Shaping a nanobody against Campylobacterales GemA

A protein surface that mixes oily side chains with charged ones poses a chemical problem: a binder must cover the hydrophobic parts while leaving polar groups either wet or paired with a partner. The site considered here, formed by helices and loops of the GemA protein from Campylobacterales, is such a surface. The binder was a nanobody, a single antibody domain with three binding loops, CDR1 to CDR3.

The target sequence, possibly one domain of the protein: MQDVTKAQIKAIHTLKSRLNLPQDHYEAMLIRYGVESSKFLTSREATLLIKELKNLERKQLKEAVKSEDCKCSKSQLDWIADLWVKTSKDKDFEALRWFIKKITGKLYLYPETMTHKEANKVINALKGWKAKVHLRDGALAVTQ

The starting nanobody: EVQLVESGGGLVQAGGSLRLSCVASGISLSDKSLAWYRQPPGNERDWVATIFHGWMFYADSVKGRFTVSRDNAKNTLYLQMNSLEPEDTATYYCWDYRNRIWGQGTLVTVSS

Folding the sequences together gives this model.
């Protein structure tokens, strides 16, 4: 029964780092092998742990592809809000919800549940509208 | 009958704090776009703050000093006003955008 290799220990730590795996989760994985450190694994156990970590990485990559559609950031929400306040006259955020529906095709009850991509579309649409509003207001101010 | 009733106004020294309440009856405030406006003496109503679900927005003149919030269980909209200035003197109104309803207002006077 051979001990874990230096290459296997390095692979385990690299995978742990790439996964951003919480320490208590990693320790729970080791406890299933009866050890507290990867240094005490057999070579066969290390091979199994590496397979488990690669499977977790594959699941995270699958979720990351899916999560291009995950929740938008607070910064995106703050930007949408700022643009809406500067563009709309009555500051009616129920109307913002219908504007978001026009751009994304979806009616969101809670704007923080938009995806990152959808929030970017809304930001870009509001930036275009803001430019049109400023051009119109500038022309109106000149004719007074 | 649908009503919005503001309370919590009064006289306060500059630098002081007040919390305004707006209690609704006959309608639910849940999941609505709700706002605070204020009308300084002899002036038009000005927008102060809006809350829409988890979003809170403020006029530049009150950012960092005022906080809008909502308690759905009590059907109440709040405005926490800190670091009050004489320029904050006004009658404060709550506004329901969907139903287009104003409250009757509560007077805030900030003395120097």
């Amino acid at each position: 029964m051979q001990d874990v290799t230096k290459a296997q220990i390095k692979a385990i730590h690299t995978l742990k780092s790439r996964l951003n795996l919480p320490q208590d989760h990693y320790e729970a994985m080791l406890i299933r092998y009866g050890v507290e450190s990867s240094k005490f694994l057999t070579s066969r156990e290390a091979t199994l742990l590496i397979k488990e970590l690669k499977n977790l990485e594959r699941k995270q990559l699958k979720e990351a592809v899916k999560s291009e559609d995950c929740k938008c950031s607070k910064s995106q929400l703050d930007w949408i809000a700022d643009l809406w306040v500067k563009t709309s006259k009555d500051k009616d955020f129920e109307a913002l919800r219908w504007f978001i529906k026009k751009i994304t095709g979806k009616l969101y009850l809670y704007p923080e549940t938009m995806t990152h991509k959808e929030a970017n579309k809304v930001i870009n649409a509001l930036k275009g509208w803001k430019a049109k509003v400023h051009l119109r207001d500038g022309a109106l101010a000149v004719t007074q | 009958e649908v009503q919005l009733v503001e309370s919590g106004g009064g006289l306060v020294q500059a630098g002081g704090s007040l919390r305004l309440s707006c209690v609704a009856s006959g309608i639910s405030l849940s999941d609505k776009s709700l706002a605070w406006y204020r009308q300084p003496p002899g002036n038009e109503r000005d927008w102060v703050a809006t809350i829409f679900h988890g979003w809170m927005f403020y006029a530049d003149s009150v950012k960092g000093r005022f906080t809008v919030s909502r308690d759905n269980a009590k059907n109440t909209l709040y405005l926490q006003m800190n670091s009050l200035e004489p320029e904050d003197t006004a009658t404060y109104y709550c506004w329901d955008y969907r139903n287009r309803i104003w409250g009757q207002g509560t007077l805030v006077t900030v003395s120097s």

Residues are numbered sequentially along each chain, not by an antibody convention. However plausible they seem, the structures and binding effects described here were computed, not measured. Each design was made from the best design so far, initially the starting nanobody, which could not be placed reliably on the target.

The first design changed serine 33 to phenylalanine in CDR1 and phenylalanine 57 to threonine in CDR2, and it ranked lower. Neither it nor its parent had a trustworthy placement, so contacts could not explain the result, and neither change could be blamed alone.

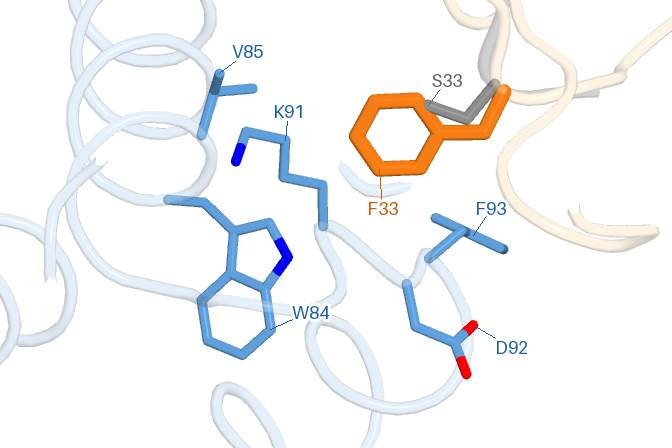
Serine 33 to phenylalanine, with the old side chain overlaid in gray, the new one in orange and target Trp84, Val85, Lys91, Asp92 and Phe93 in blue. Throughout, dashed lines are the polar contacts of just the one model drawn; some don't hold up in repeat predictions, and the text doesn't count them.

Changing phenylalanine 52 to arginine in CDR2 was computed to be unfavorable. A flexible cation replaced an aromatic ring, but the binding geometry remained too uncertain to interpret.

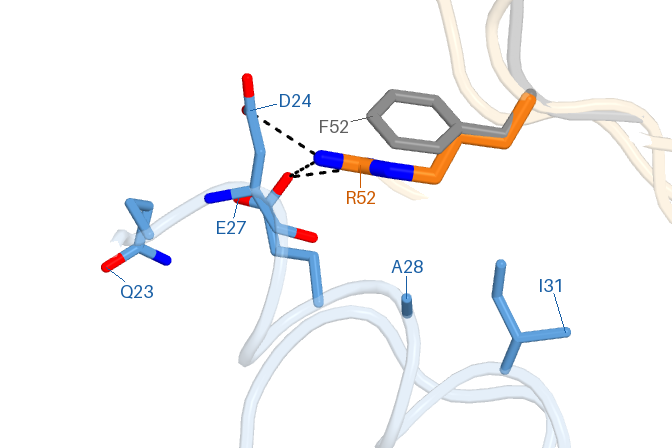
Phenylalanine 52 to arginine, overlaid near target Gln23, Asp24 and Glu27.

Changing phenylalanine 57 to methionine was predicted to be harmless, with no real gain, and was not kept. The complex did take on a well-defined arrangement, in which the pliable methionine lay against target Ala81, Trp84, Val85, Lys91 and Phe93. A clearer geometry did not by itself make a better design.

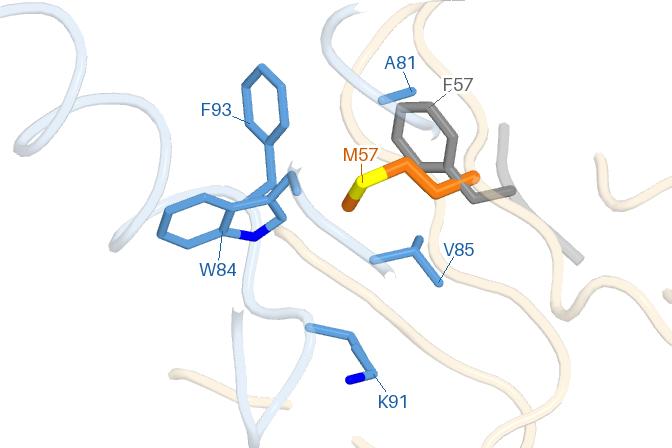
Phenylalanine 57 to methionine among target Ala81, Trp84, Val85, Lys91 and Phe93.

Changing serine 33 to lysine gave a poorer predicted binder. Lysine is much longer than serine and carries a charge, but without a dependable placement the cause stayed unknown.

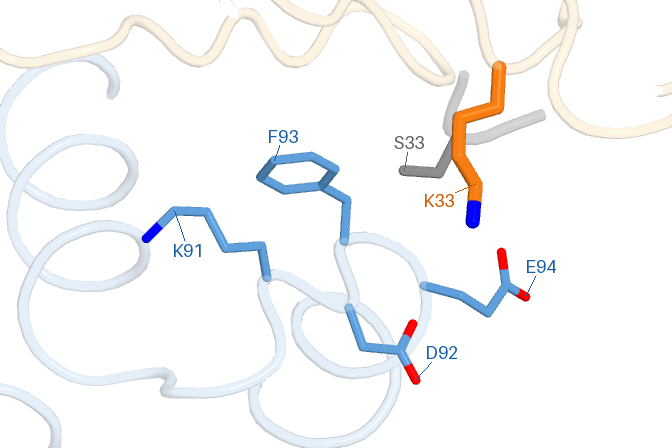
Serine 33 to lysine near target Lys91, Asp92, Phe93 and Glu94.

The next design paired phenylalanine 52 to isoleucine with tyrosine 97 to isoleucine in CDR3, and was predicted to weaken binding. Two rings gave way to branched aliphatic groups, and the uncertain model offered no explanation.

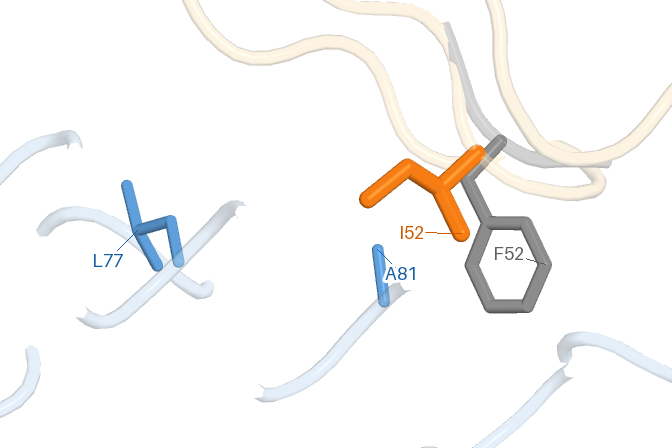
Phenylalanine 52 to isoleucine, overlaid near target Leu77 and Ala81.

Changing methionine 56 to alanine together with phenylalanine 57 to methionine, both in CDR2, gave a far better predicted binder. Binder Met57 occupied the same largely hydrophobic patch as before, while Ala56 only grazed target Ala81 and Phe93. Since Met57 alone had been neutral, Ala56 made the difference in this background, perhaps by removing bulk that hindered the loop from settling. Both changes were carried forward.

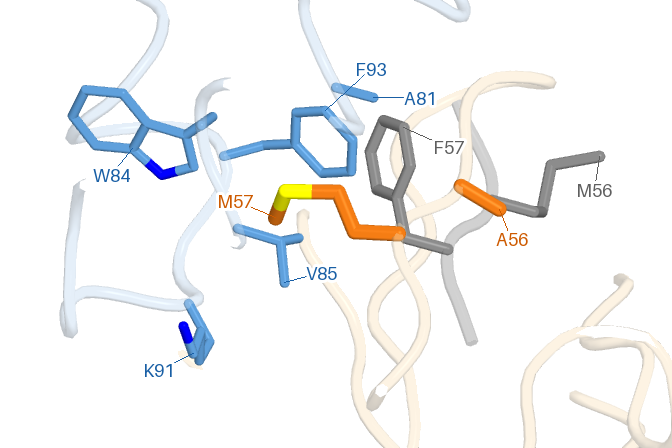
Methionine 56 to alanine and phenylalanine 57 to methionine beside target Ala81, Trp84, Val85 and Phe93.

On this new background, phenylalanine 52 to arginine ranked lower. The ring had rested against target Phe93, Arg97, Leu109 and Pro111. Arginine kept the Phe93 contact and hydrogen-bonded to the Leu109 backbone, but brought its positive charge close to target Arg97. Here the new bond apparently did not repay the lost packing and the repulsion.

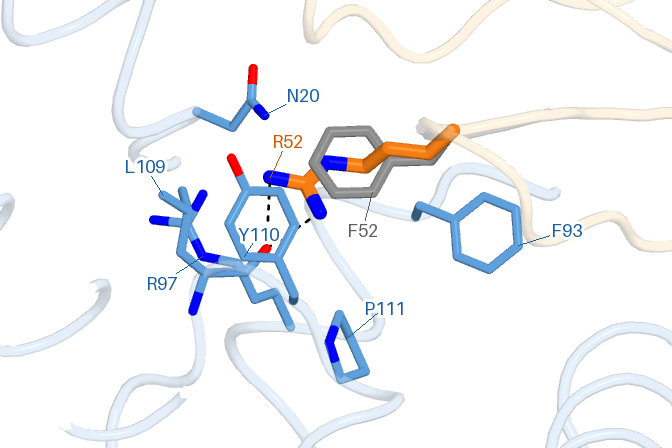
Phenylalanine 52 to arginine, overlaid near target Phe93, Arg97, Leu109 and Pro111.

Changing tyrosine 97 to asparagine was computed to be strongly unfavorable. Tyrosine had lain against target Lys91 and Asp92 and hydrogen-bonded to the Lys91 backbone. The shorter asparagine touched and bonded to Asp92 only, and binder Trp55 lost its hydrogen bond to the target Leu77 backbone. Polarity alone seemed a poor substitute for the reach and surface of tyrosine.

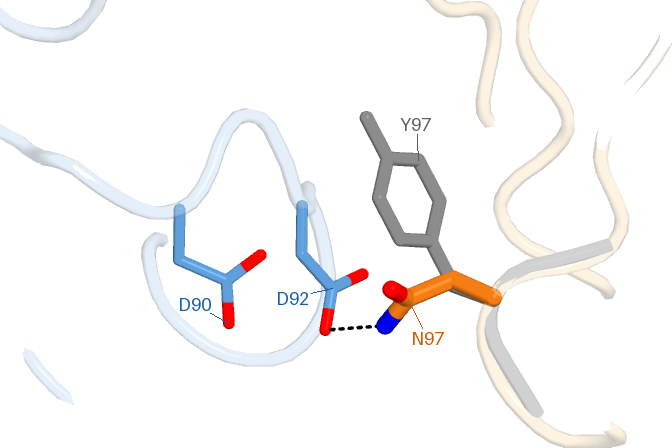
Tyrosine 97 to asparagine, overlaid near target Asp90 and Asp92.

Changing threonine 50 to arginine in CDR2 was predicted to weaken binding greatly. Threonine had hydrogen-bonded to the target Lys91 backbone and touched Phe93, whereas the variant could not be placed with confidence. A long cation probably could not fit where a compact hydroxyl-bearing residue had sat.

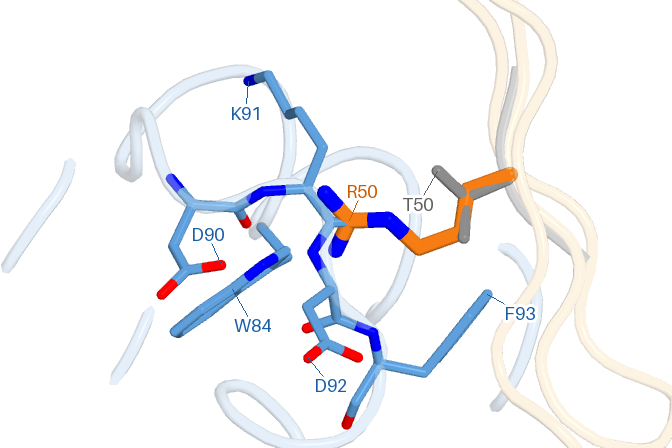
Threonine 50 to arginine, laid onto the earlier complex near target Lys91, Asp92 and Phe93.

Changing glycine 54 to threonine in CDR2 was predicted to be helpful, and this became the best design so far. Neither residue made a persistent contact with the target, so contacts did not explain the gain. Threonine allows fewer backbone conformations than glycine and may have steadied the loop.

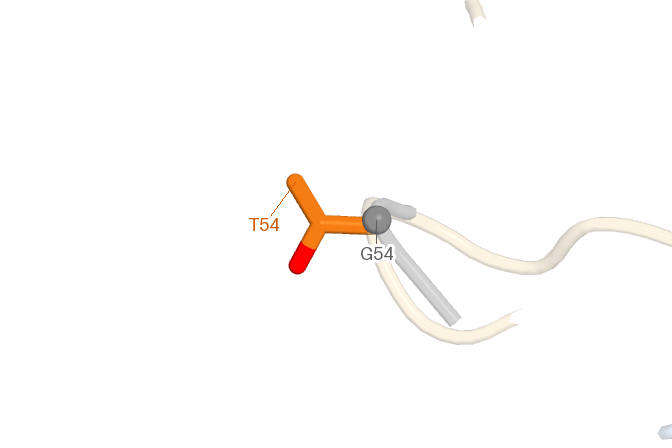
Glycine 54 to threonine, with no target residue close enough to draw.

Changing tyrosine 58 to asparagine in CDR2 ranked far lower. Tyrosine had only brushed target Val85, and asparagine made no lasting contact, yet the nanobody shifted. Despite some new contacts, binder Phe52, Trp55 and Met57 parted from target Leu109, Ile100 and Trp84, respectively. The tyrosine may have supported the interface indirectly, by holding the loop in shape.

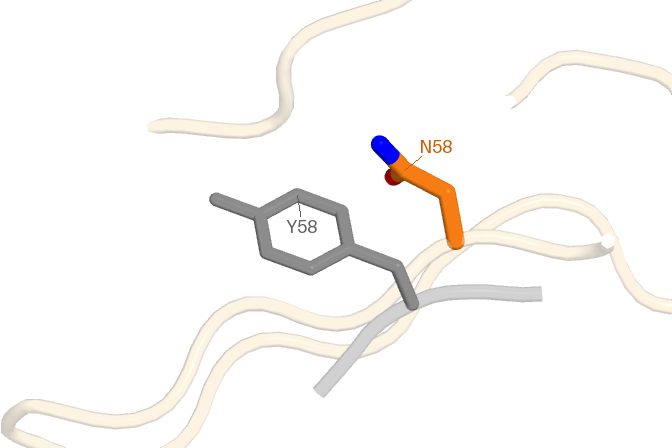
Tyrosine 58 to asparagine, with no target residue near enough to show.

Combining methionine 57 to tyrosine with tyrosine 97 to lysine gave a far poorer predicted binder. The original residues had together covered target Trp84, Val85, Lys91, Asp92 and Phe93, and no reliable arrangement survived their replacement. The rigid ring, the added charge or both could have been responsible.

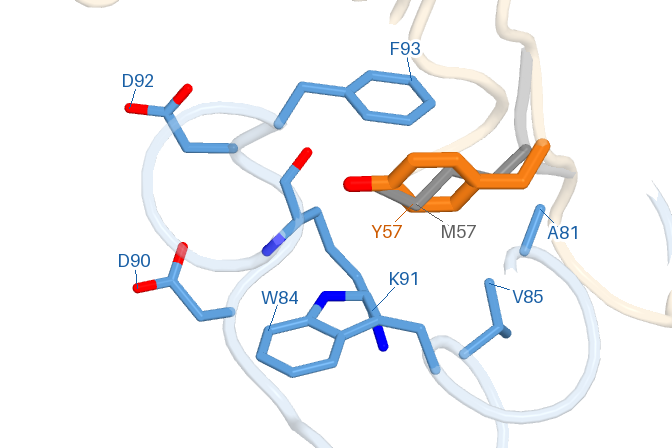
Methionine 57 to tyrosine, laid onto the earlier complex near target Trp84, Val85, Lys91 and Phe93.

Changing histidine 53 to leucine in CDR2 was predicted to be harmful. Leucine still touched target Tyr110, and its backbone bonded to Glu112, but the nanobody moved. New hydrogen bonds formed to target Asp78, Tyr110 and Glu112, while binder Ser33 and Thr50 lost theirs to the target loop running from Lys91 to Phe93. The trade suggested that the grip on that loop was worth more.

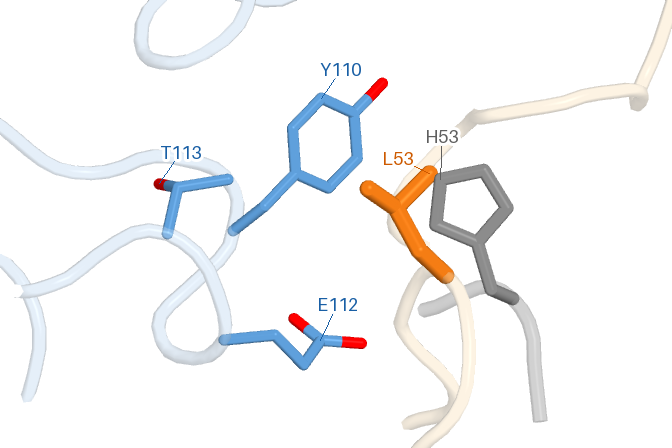
Histidine 53 to leucine, overlaid near target Tyr110, Glu112 and Thr113.

Changing phenylalanine 52 to serine ranked lower. Serine retained target Phe93 but no longer reached Arg97, Leu109 or Pro111. Binder Thr54 gained hydrogen bonds to target Glu112, and binder Trp55 also met that residue, but this apparently failed to offset the missing ring.

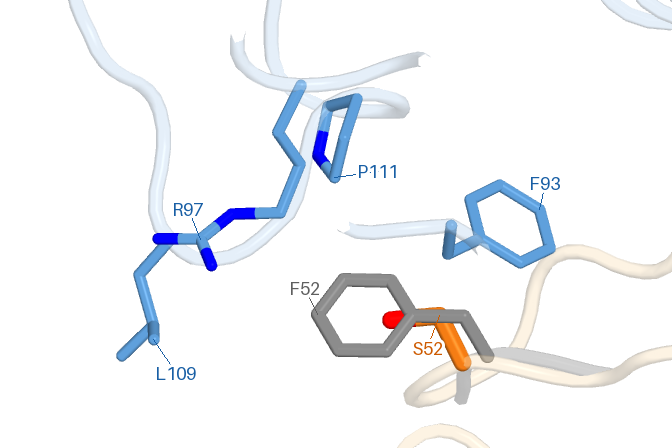
Phenylalanine 52 to serine beside target Phe93, Arg97, Leu109 and Pro111.

With binder Thr54 in place, phenylalanine 52 to arginine was predicted to strengthen binding and was kept. Arginine again touched target Phe93, bonded to the Leu109 backbone and sat near Arg97. This time binder His53 and Thr54 gained hydrogen bonds to target Glu112, although binder Trp55 lost contact with target Ala81. Only Thr54 distinguished this design from the previous arginine variant, so the value of one residue depended on its neighbor. The bonds to Glu112 and Leu109 together plausibly tipped the balance, since serine had brought only the former.

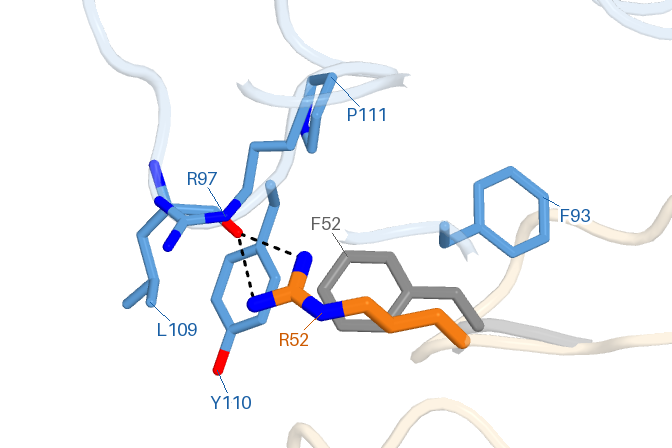
Phenylalanine 52 to arginine beside target Phe93, Arg97, Leu109, Tyr110 and Pro111.

Changing threonine 54 to proline was computed to be highly unfavorable. Threonine had bonded to target Glu112 through both backbone and side chain. Proline, which has neither an amide hydrogen nor a hydroxyl, merely leaned on target Leu77, Pro111 and Glu112. Binder His53 and Trp55 also lost some packing, and a new salt bridge from binder Arg52 to target Glu94 did not rescue the design.

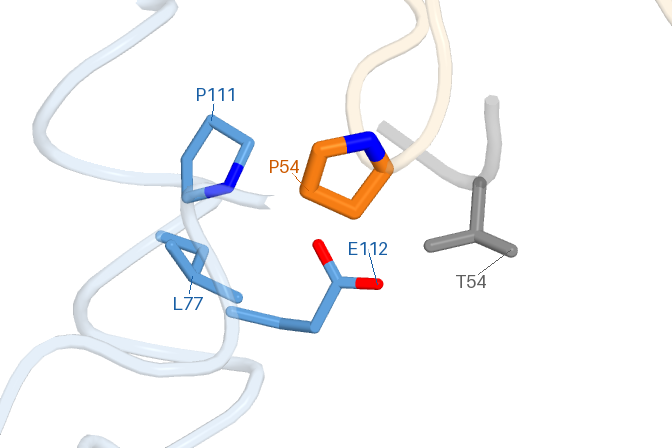
Threonine 54 to proline beside target Leu77, Pro111 and Glu112.

Changing threonine 54 to tyrosine ranked far lower. Tyrosine touched target Glu112 without hydrogen-bonding to it, and binder Trp55 lost its contact there. A hydroxyl on the end of a long ring apparently could not stand in for one near the backbone.

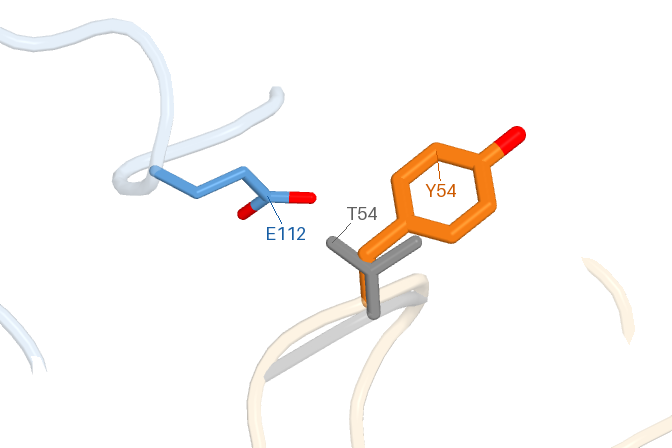
Threonine 54 to tyrosine beside target Glu112.

Pairing arginine 52 to histidine with methionine 57 to leucine gave a poorer predicted binder. Histidine kept target Phe93 but lacked the bond to Leu109, and the branched leucine missed target Trp84 and Lys91. Binder Trp55 gained target Met114 but lost Ile100 and its bond to Leu77. Shorter reach at either position may have contributed.

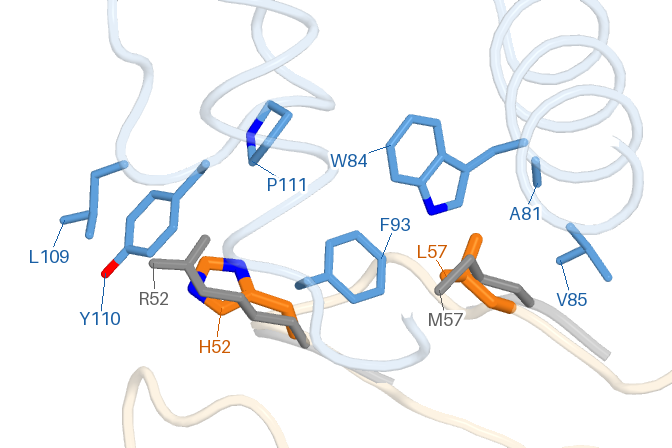
Arginine 52 to histidine and methionine 57 to leucine near target Ala81, Trp84, Val85, Phe93 and Leu109.

The best design overall carried phenylalanine 52 to arginine, glycine 54 to threonine, methionine 56 to alanine and phenylalanine 57 to methionine. It ranked far higher than the start and had a confidently modelled interface.

Its sequence: EVQLVESGGGLVQAGGSLRLSCVASGISLSDKSLAWYRQPPGNERDWVATIRHTWAMYADSVKGRFTVSRDNAKNTLYLQMNSLEPEDTATYYCWDYRNRIWGQGTLVTVSS

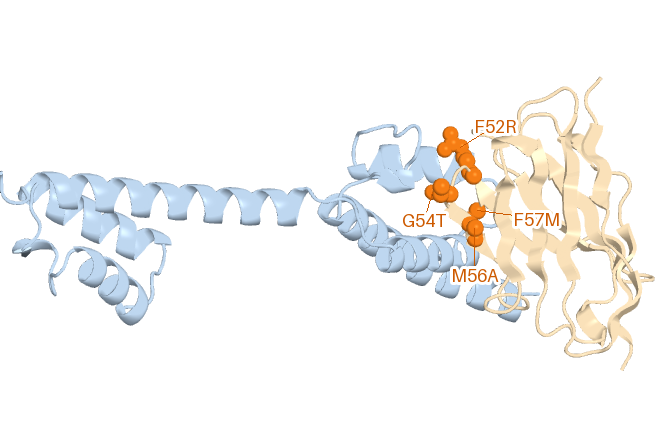
The whole final complex, with the target in pale blue, the binder in pale orange and the changed side chains as orange spheres.

The predictions favored an interface built mainly on CDR2, with a hydrophobic center. Binder Trp55, never itself varied, nestled among target Leu77, Ile80, Phe93, Leu96, Ile100 and Pro111. A flexible methionine at binder position 57 covered target Ala81, Trp84 and Val85, and did best with a small residue at 56.

Around that center, the predictions favored polar groups of suitable length. Binder Ser33, Thr50 and Tyr97 held the target loop from Lys91 to Phe93, largely through its backbone. Binder His53 and Thr54 bonded to target Glu112, and arginine at 52 was preferred to phenylalanine only alongside Thr54. Binder Asp31 added a hydrogen bond to target Tyr110, and framework Lys63 a salt bridge to target Asp82. The predictions argued against long cations at binder positions 33 and 50, serine at 52, leucine at 53, proline or tyrosine at 54, and giving up the tyrosines at 58 and 97.